Scientist: How does a small helical protein cover a patch of exposed aromatic and aliphatic side chains while also accommodating the charges around it? That is the problem posed by this site on a DUF6922 domain-containing protein from Pseudomonadota.

The target sequence: MESVISSGIRPLFWDVDADRIDLVRNSDFVISRILEWTTPAALDWLEAHYSASRILEVNRSSRSISRRSRDFWNLWYGAAP

The starting binder, a 92-residue minibinder: SLEELIVAEVMDFAEKTFGGNKDILKEVKKEGLKEVKKKAKKLKSSSDEDKEEILVEIFMLFFELFAEVRGKASKKDFKKLFSDLDDILEKQ

Modelled complex:
């Protein structure tokens, strides 16, 4: 069975069955989690699987992302503060 | 110590990234070193989970400094810094 969530980032999804995560249906959740709890592996994975515009959309709208993280990712992706 | 290893890695990155401009390098070393040392000092009194958060804070602060001083590094370079810092933490 091919896991969509790689073994290197599965610890970020401690509260759900990572094998049941759907990258399309659950994209808001997956993106939000990585933006708030980022690691080098998680960031690489995130950018390999989602566009910058989709990531920024979630960064703007998600209730799961702290203000500190939201401000950083706006800077990282070059959106105006 | 872990503090010393983290500071050394950040300074090595600064030399490689900003070495082509003495004025930028001097300011990055002064401002970046001060903030990195402040964060790195917390590492010795922190849990393993808190150490990971501190490392992320160091990465974020240094990238924010880059944006402020218009350094020449790419996001790829900063991702490598992030990975190298994480490797140091994993080996302690």
């Amino acid at each position: 069975m091919e896991s969509v969530i790689s073994s290197g980032i599965r610890p970020l999804f401690w509260d759900v069955d990572a094998d049941r995560i759907d990258l399309v249906r659950n994209s808001d959740f997956v993106i939000s989690r990585i933006l708030e709890w980022t690691t080098p592996a998680a960031l690489d994975w995130l950018e390999a699987h989602y566009s910058a515009s989709r990531i920024l959309e979630v960064n703007r709208s998600s209730r799961s992302i702290s203000r500190r993280s939201r401000d950083f990712w706006n800077l990282w992706y070059g959106a105006a503060p | 110590s872990l503090e010393e290893l983290i500071v050394a890695e950040v300074m090595d990155f600064a030399e490689k990234t900003f070495g082509g401009n003495k004025d930028i390098l001097k300011e990055v070393k002064k401002e970046g070193l001060k903030e990195v040392k402040k964060k790195a000092k917390k590492l010795k009194s922190s849990s393993d989970e808190d150490k990971e958060e501190i490392l992320v804070e160091i990465f974020m602060l240094f990238f924010e400094l880059f944006a402020e001083v218009r350094g020449k590094a790419s996001k790829k370079d900063f991702k490598k810094l992030f990975s190298d810092l994480d490797d140091i933490l994993e080996k302690q």

Colleague: Every structure and outcome here is computed, and nothing is measured. The binder's third and fourth helices face the target, with F59, F63 and F82 against nonpolar surface, while E64 and K79 form salt bridges. This is our baseline until a design improves on it.

Scientist: Take L61W, F63I and F82R. L61 grazes the target's R68, F63 rests on its F72, L75 and W76, and F82 covers its T38, T39 and P40. Good or bad for predicted binding?

Colleague: Very bad. No reliable bound arrangement emerges. Losing two contacting rings is a plausible cause, though the changes cannot be separated.

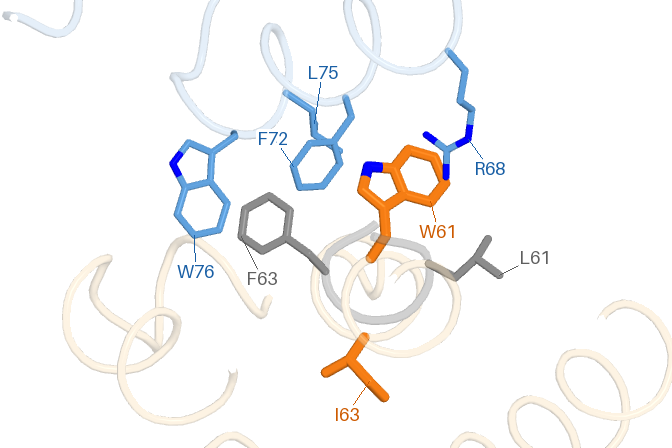
L61W and F63I overlaid on the baseline pose near target R68, F72, L75 and W76, with old side chains gray, new ones orange and target residues blue. The close-ups each come from a single predicted structure, whose polar contacts are dashed; the text goes by what most predictions agree on, which may be fewer bonds.

Scientist: Next are M60L, E64Y and S83A. M60 lies against the target's R68 and F72, E64 pairs with R68 and touches F72 and L75, and S83 skims P40. Is the binder predicted to become less sticky?

Colleague: Yes, much less, and its placement becomes uncertain. Tyrosine cannot keep the salt bridge, which may contribute.

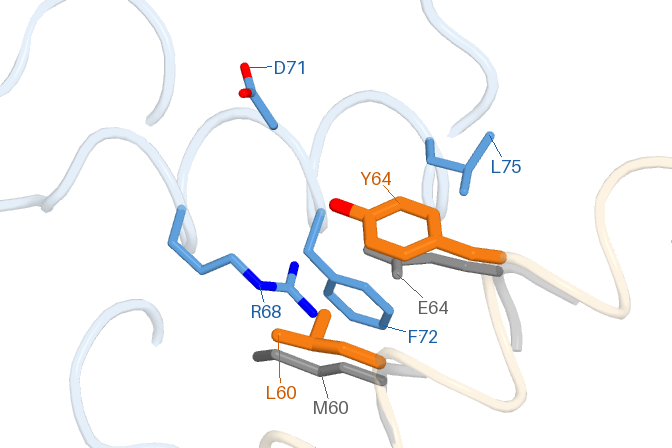
E64Y and M60L overlaid on the baseline pose near target R68, D71, F72 and L75.

Scientist: What is the expected affinity change for F63L with F78E? Both original rings touch the target's W76.

Colleague: A large decrease, with no dependable pose. Removing both rings and placing a charge beside that tryptophan probably leaves it poorly covered.

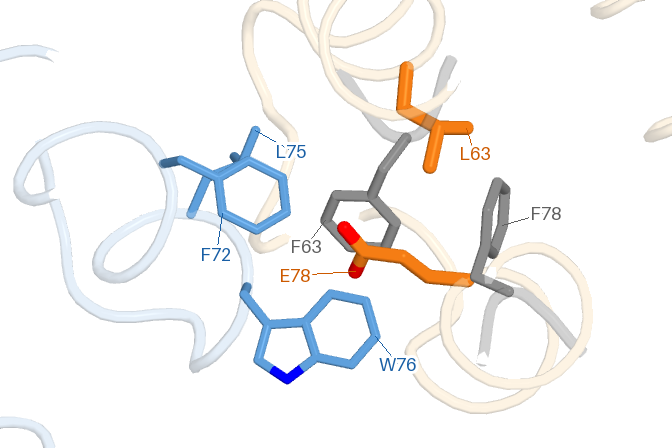
F63L and F78E overlaid on the baseline pose near target F72, L75 and W76.

Scientist: M60 meets the target's R68 and F72, and D86 rests on its P40. Does M60F with D86E help or hurt in the prediction?

Colleague: It hurts greatly. The complex is too uncertain for its contacts to explain why, so the starting design remains the baseline.

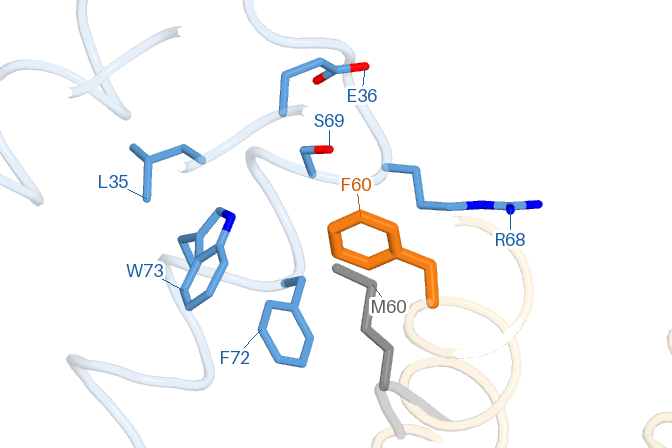
M60F beside target L35, E36, R68, S69, F72 and W73.

Scientist: Consider N21D, E53K and V56Q. N21 sits in a loop without lasting target contact, while E53 and V56, on helix 3, only brush the target's W37 and T38. Good or bad for modelled binding?

Colleague: Good, and all three enter the baseline. K53 forms a salt bridge with the target's E36, hydrogen bonds to its backbone and lies against W37. Q56 hydrogen bonds to T38 and the backbone of E36 and T38. D21 stays off the interface. The gain probably comes from complementing an acidic side chain and exposed backbone.

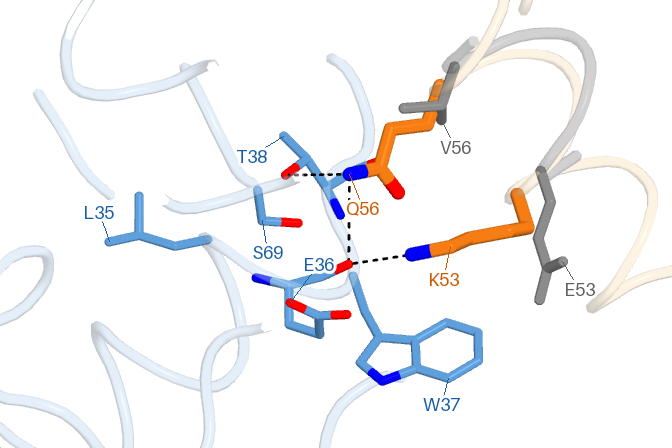
V56Q and E53K beside target L35, E36, W37, T38 and S69.

Scientist: Now V7I, E49M, E52I and M60F. V7 and E49 have no stable target contacts, E52 grazes the target's T39, and M60 meets its R68 and F72. Does the modelled binder become less sticky?

Colleague: No, it is predicted to be stickier, and all four are kept. M49 reaches the target's W14 and W37, I52 covers W37 and T39, and F60 adds S69 and W73 to methionine's contacts. I7 makes none. Broader nonpolar coverage is the likely benefit. M60F also appeared in a design that fared poorly, so its company seems to matter.

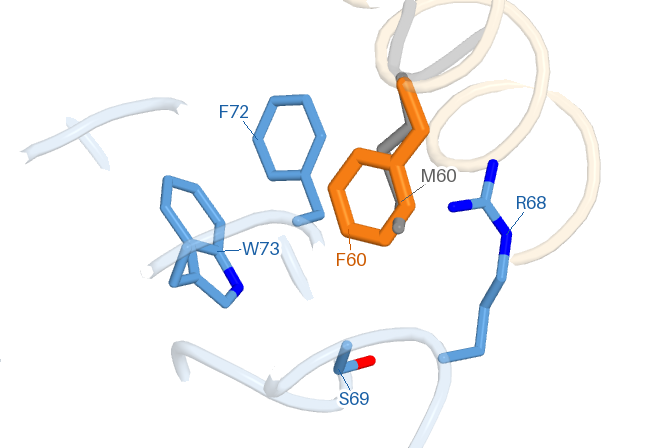
M60F beside target R68, S69, F72 and W73.

Scientist: What affinity change is expected from F59E, F63L and S83M? The two rings together cover the target's L43, F72, L75, W76 and A79, while S83 skims its P40.

Colleague: A steep decrease, without a credible pose. Burying glutamate among those nonpolar groups is probably costly.

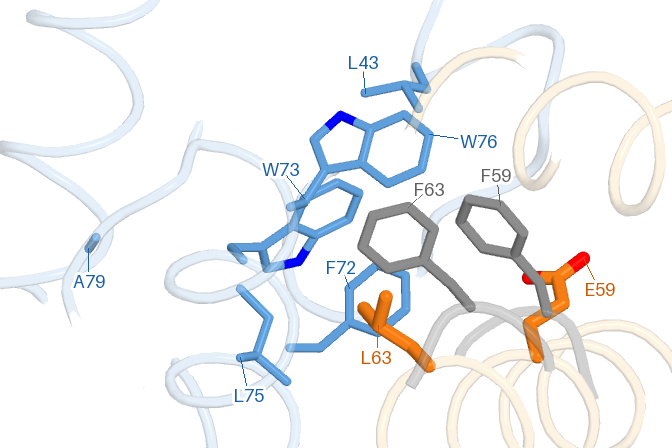
F63L and F59E overlaid on the baseline pose near target L43, F72, W73, L75, W76 and A79.

Scientist: Try M49V, Q56N and K75V. M49 touches the target's W14 and W37, Q56 hydrogen bonds to its backbone at L35, E36 and T38, and K75 does so at W76 and A79. Do they help or hurt predicted binding?

Colleague: They hurt badly, and the binder shifts. V49 trades W37 for P11, N56 keeps only the T38 backbone bond, and V75 makes only packing contacts. K53 also loses its bonds to E36. Shorter side chains seem unable to sustain this network.

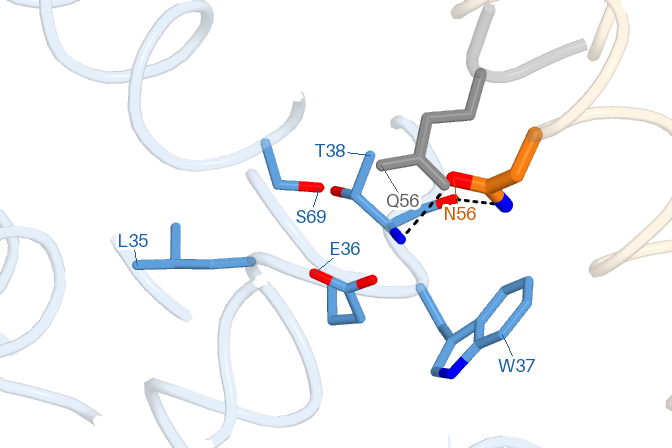
Q56N beside target L35, E36, W37, T38 and S69.

Scientist: How about L61T, L65A and D86S? L61 brushes the target's R68, L65 has no regular target contact, and D86 rests on P40. Good or bad in the prediction?

Colleague: Bad. T61 gains a hydrogen bond to the target's R68 and S86 still meets P40, while I52 loses W37. These contacts offer no clear explanation.

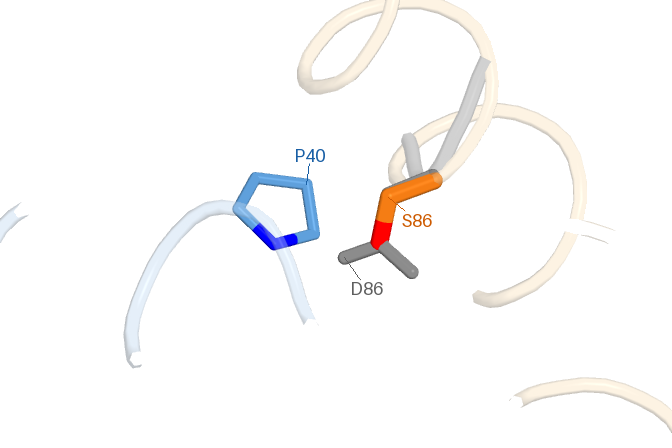
D86S beside target P40.

Scientist: Then K53R, S74D and K79D. K53 pairs with the target's E36, and S74 grazes its P81. The binder's K79 lies along L43 and W76 and pairs with D44 and E47. Is the binder expected to be less sticky?

Colleague: Yes, far less. R53 keeps its bonds to E36 but leaves W37, and D74 makes no lasting contact. D79 loses L43 and both salt bridges. Putting an acid near two target acids is the likeliest problem.

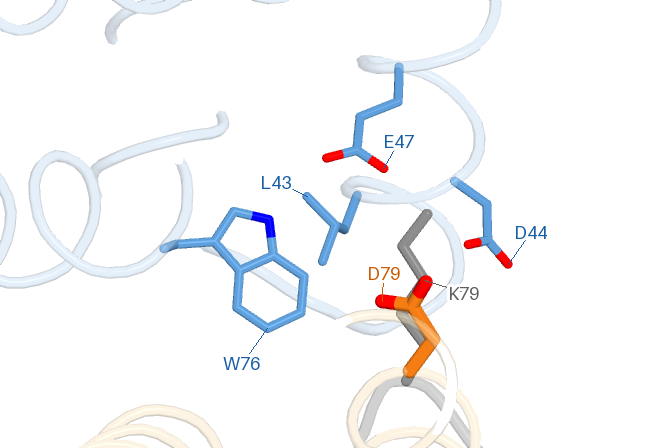
K79D beside target L43, D44, E47 and W76.

Scientist: What is the expected affinity change for F60A, A67R and F78I? F60 spans the target's R68, S69, F72 and W73, A67 touches its L75, and F78 now only skims W76.

Colleague: A large decrease. A60 retains only F72, R67 hardly meets L75, and I78 stays marginal. E64 loses its packing too. Alanine probably leaves a gap where the ring sat.

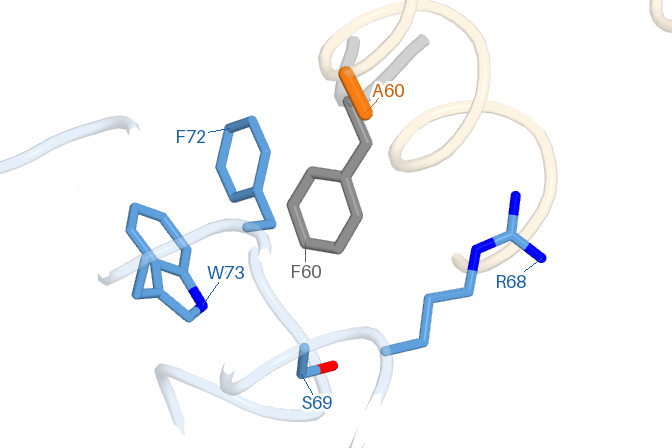
F60A beside target R68, S69, F72 and W73.

Scientist: Take M49Q, I52L and F63H. M49 and I52 share the target's W37 and reach W14 and T39 respectively, while F63 covers F72, L75, W76 and A79. Does the prediction say they help or hurt?

Colleague: They hurt. L52 keeps the same partners, but Q49 loses W14, and both H63 and K75 lose the target's A79. More polar side chains may suit these greasy surfaces less well.

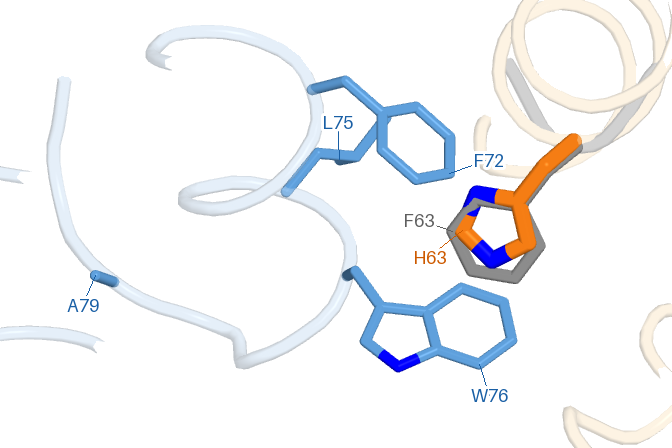
F63H beside target F72, L75, W76 and A79.

Scientist: And V69N with F78H? The binder's V69 has no persistent target contact, and F78 brushes the target's W76. Good or bad for computed binding?

Colleague: Good, and both join the baseline. H78 settles against W76, while N69 remains off the interface. A smaller, polar ring may fit this edge well, although I52 loses W37 and E64 loses F72, so the explanation is tentative.

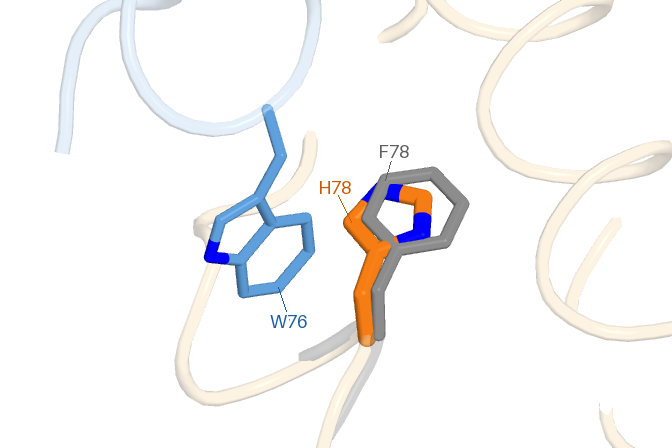
F78H beside target W76.

Scientist: Next, E57L, F59V, L61K and F63D. E57 pairs with the target's R68, which L61 grazes, and the rings cover L43, F72, L75 and W76. Does the prediction make the binder less sticky?

Colleague: Yes, drastically, with no trustworthy pose. Losing a salt bridge and two rings while putting an acid against nonpolar surface offers several possible causes.

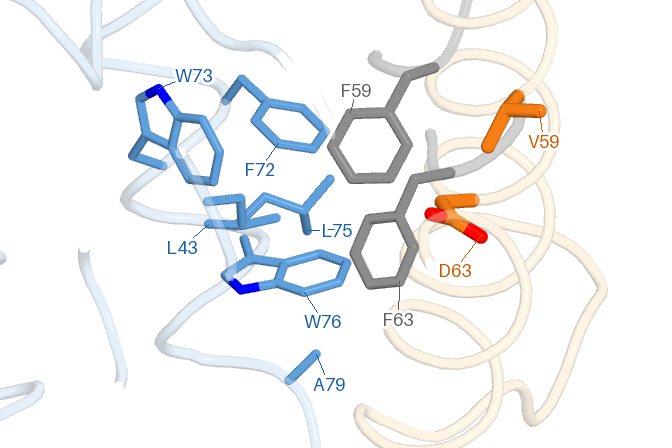
F63D and F59V overlaid on the baseline pose near target L43, F72, W73, L75, W76 and A79.

Scientist: What affinity change is expected for F59L with D86V? F59 spans the target's L43, F72 and W76, and D86 meets its P40.

Colleague: A large decrease. V86 still touches P40, but L59 reaches only F72. Being nonpolar seems insufficient at 59 without the ring's breadth.

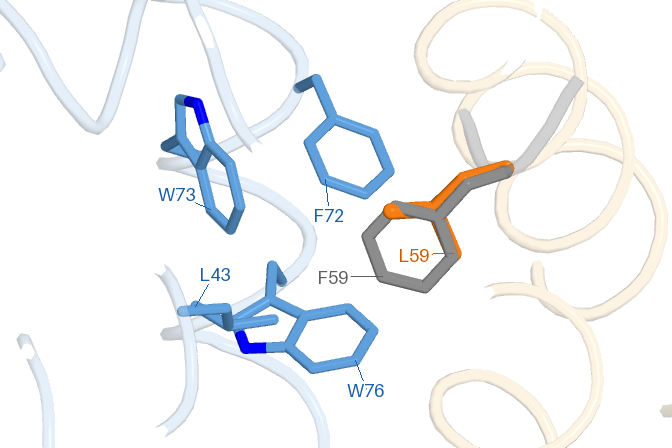
F59L beside target L43, F72, W73 and W76.

Scientist: Suppose D86V comes with F60K. D86 rests on the target's P40, and F60 on its R68, S69, F72 and W73. Help or hurt, as modelled?

Colleague: It hurts. V86 keeps P40, and K60 touches F72 and hydrogen bonds to S69 but loses R68 and W73. I52 and F59 each lose a contact too. One hydrogen bond apparently cannot replace that packing.

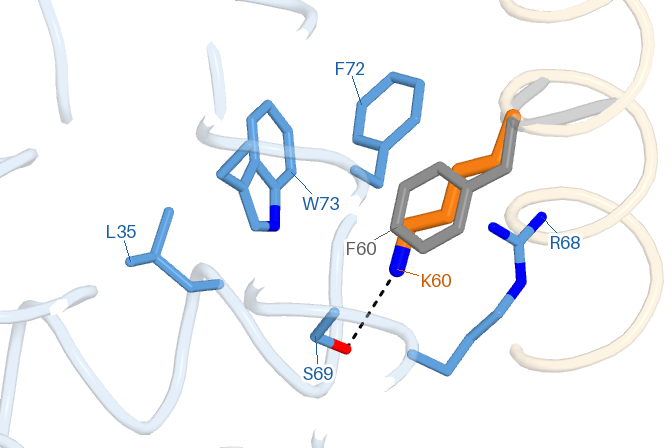
F60K beside target L35, R68, S69, F72 and W73.

Scientist: Consider F60I, K75H and D86E. F60 covers those same four target residues, K75 lies on W76 and bonds to its backbone, and D86 meets P40. Good or bad for predicted binding?

Colleague: Bad. H75 and E86 preserve their contacts, but I60 touches only the target's F72, and E57 loses its salt bridge to R68. Reduced coverage at 60 is again the probable cause.

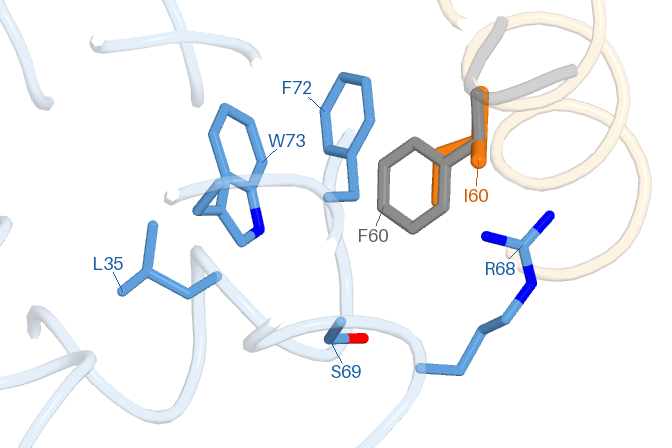
F60I beside target L35, R68, S69, F72 and W73.

Scientist: With K53R and F82D, is the binder predicted to be less sticky? K53 engages the target's E36 and W37, and F82 covers its T38, T39 and P40.

Colleague: Yes, far less, and no convincing pose remains. An earlier design with R53 kept its pose, so suspicion falls on replacing the ring at 82 with a charge.

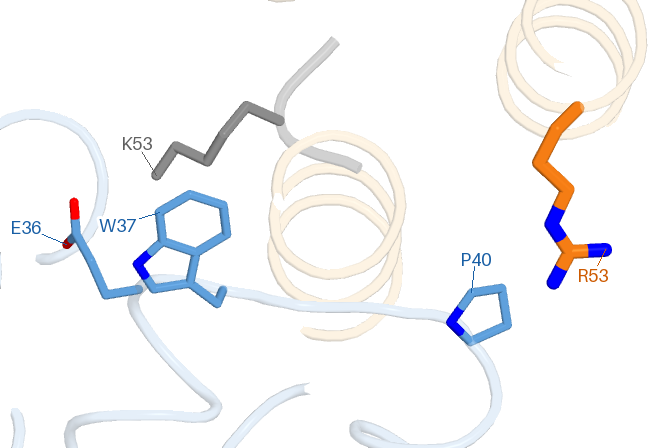
K53R overlaid on the baseline pose near target E36, W37 and P40.

Scientist: Which design comes out best overall?

Colleague: The one carrying V7I, N21D, E49M, E52I, E53K, V56Q, M60F, V69N and F78H. It is predicted to bind far better than the start, with a confidently modelled interface.

Its sequence: SLEELIIAEVMDFAEKTFGGDKDILKEVKKEGLKEVKKKAKKLKSSSDMDKIKILQEIFFLFFELFAENRGKASKKDHKKLFSDLDDILEKQ

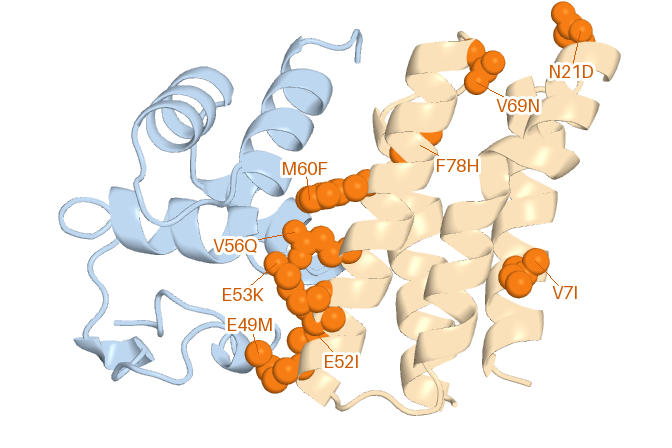
The final complex, with the target pale blue, the binder pale orange and side chains that differ from the start as orange spheres.

Scientist: So what does this target want from a binder?

Colleague: The changes came in groups, so individual preferences are inferences. The predictions favor phenylalanines at binder positions 59, 60 and 63 over the target's F72, W73, L75 and W76, and another at 82 over T38 to P40. Nonpolar M49 and I52 extend coverage to the target's W14, W37 and T39, and H78 suits the edge of W76.

Around that core, they favor matched charges: the binder's K53 for the target's E36, K79 for D44 and E47, and E57 and E64 for R68. Q56 and K75 supply side chains long enough to reach the target's backbone. They disfavor shrinking or charging the four phenylalanines, shortening those hydrogen bond donors, and placing an acid opposite the target's D44 and E47.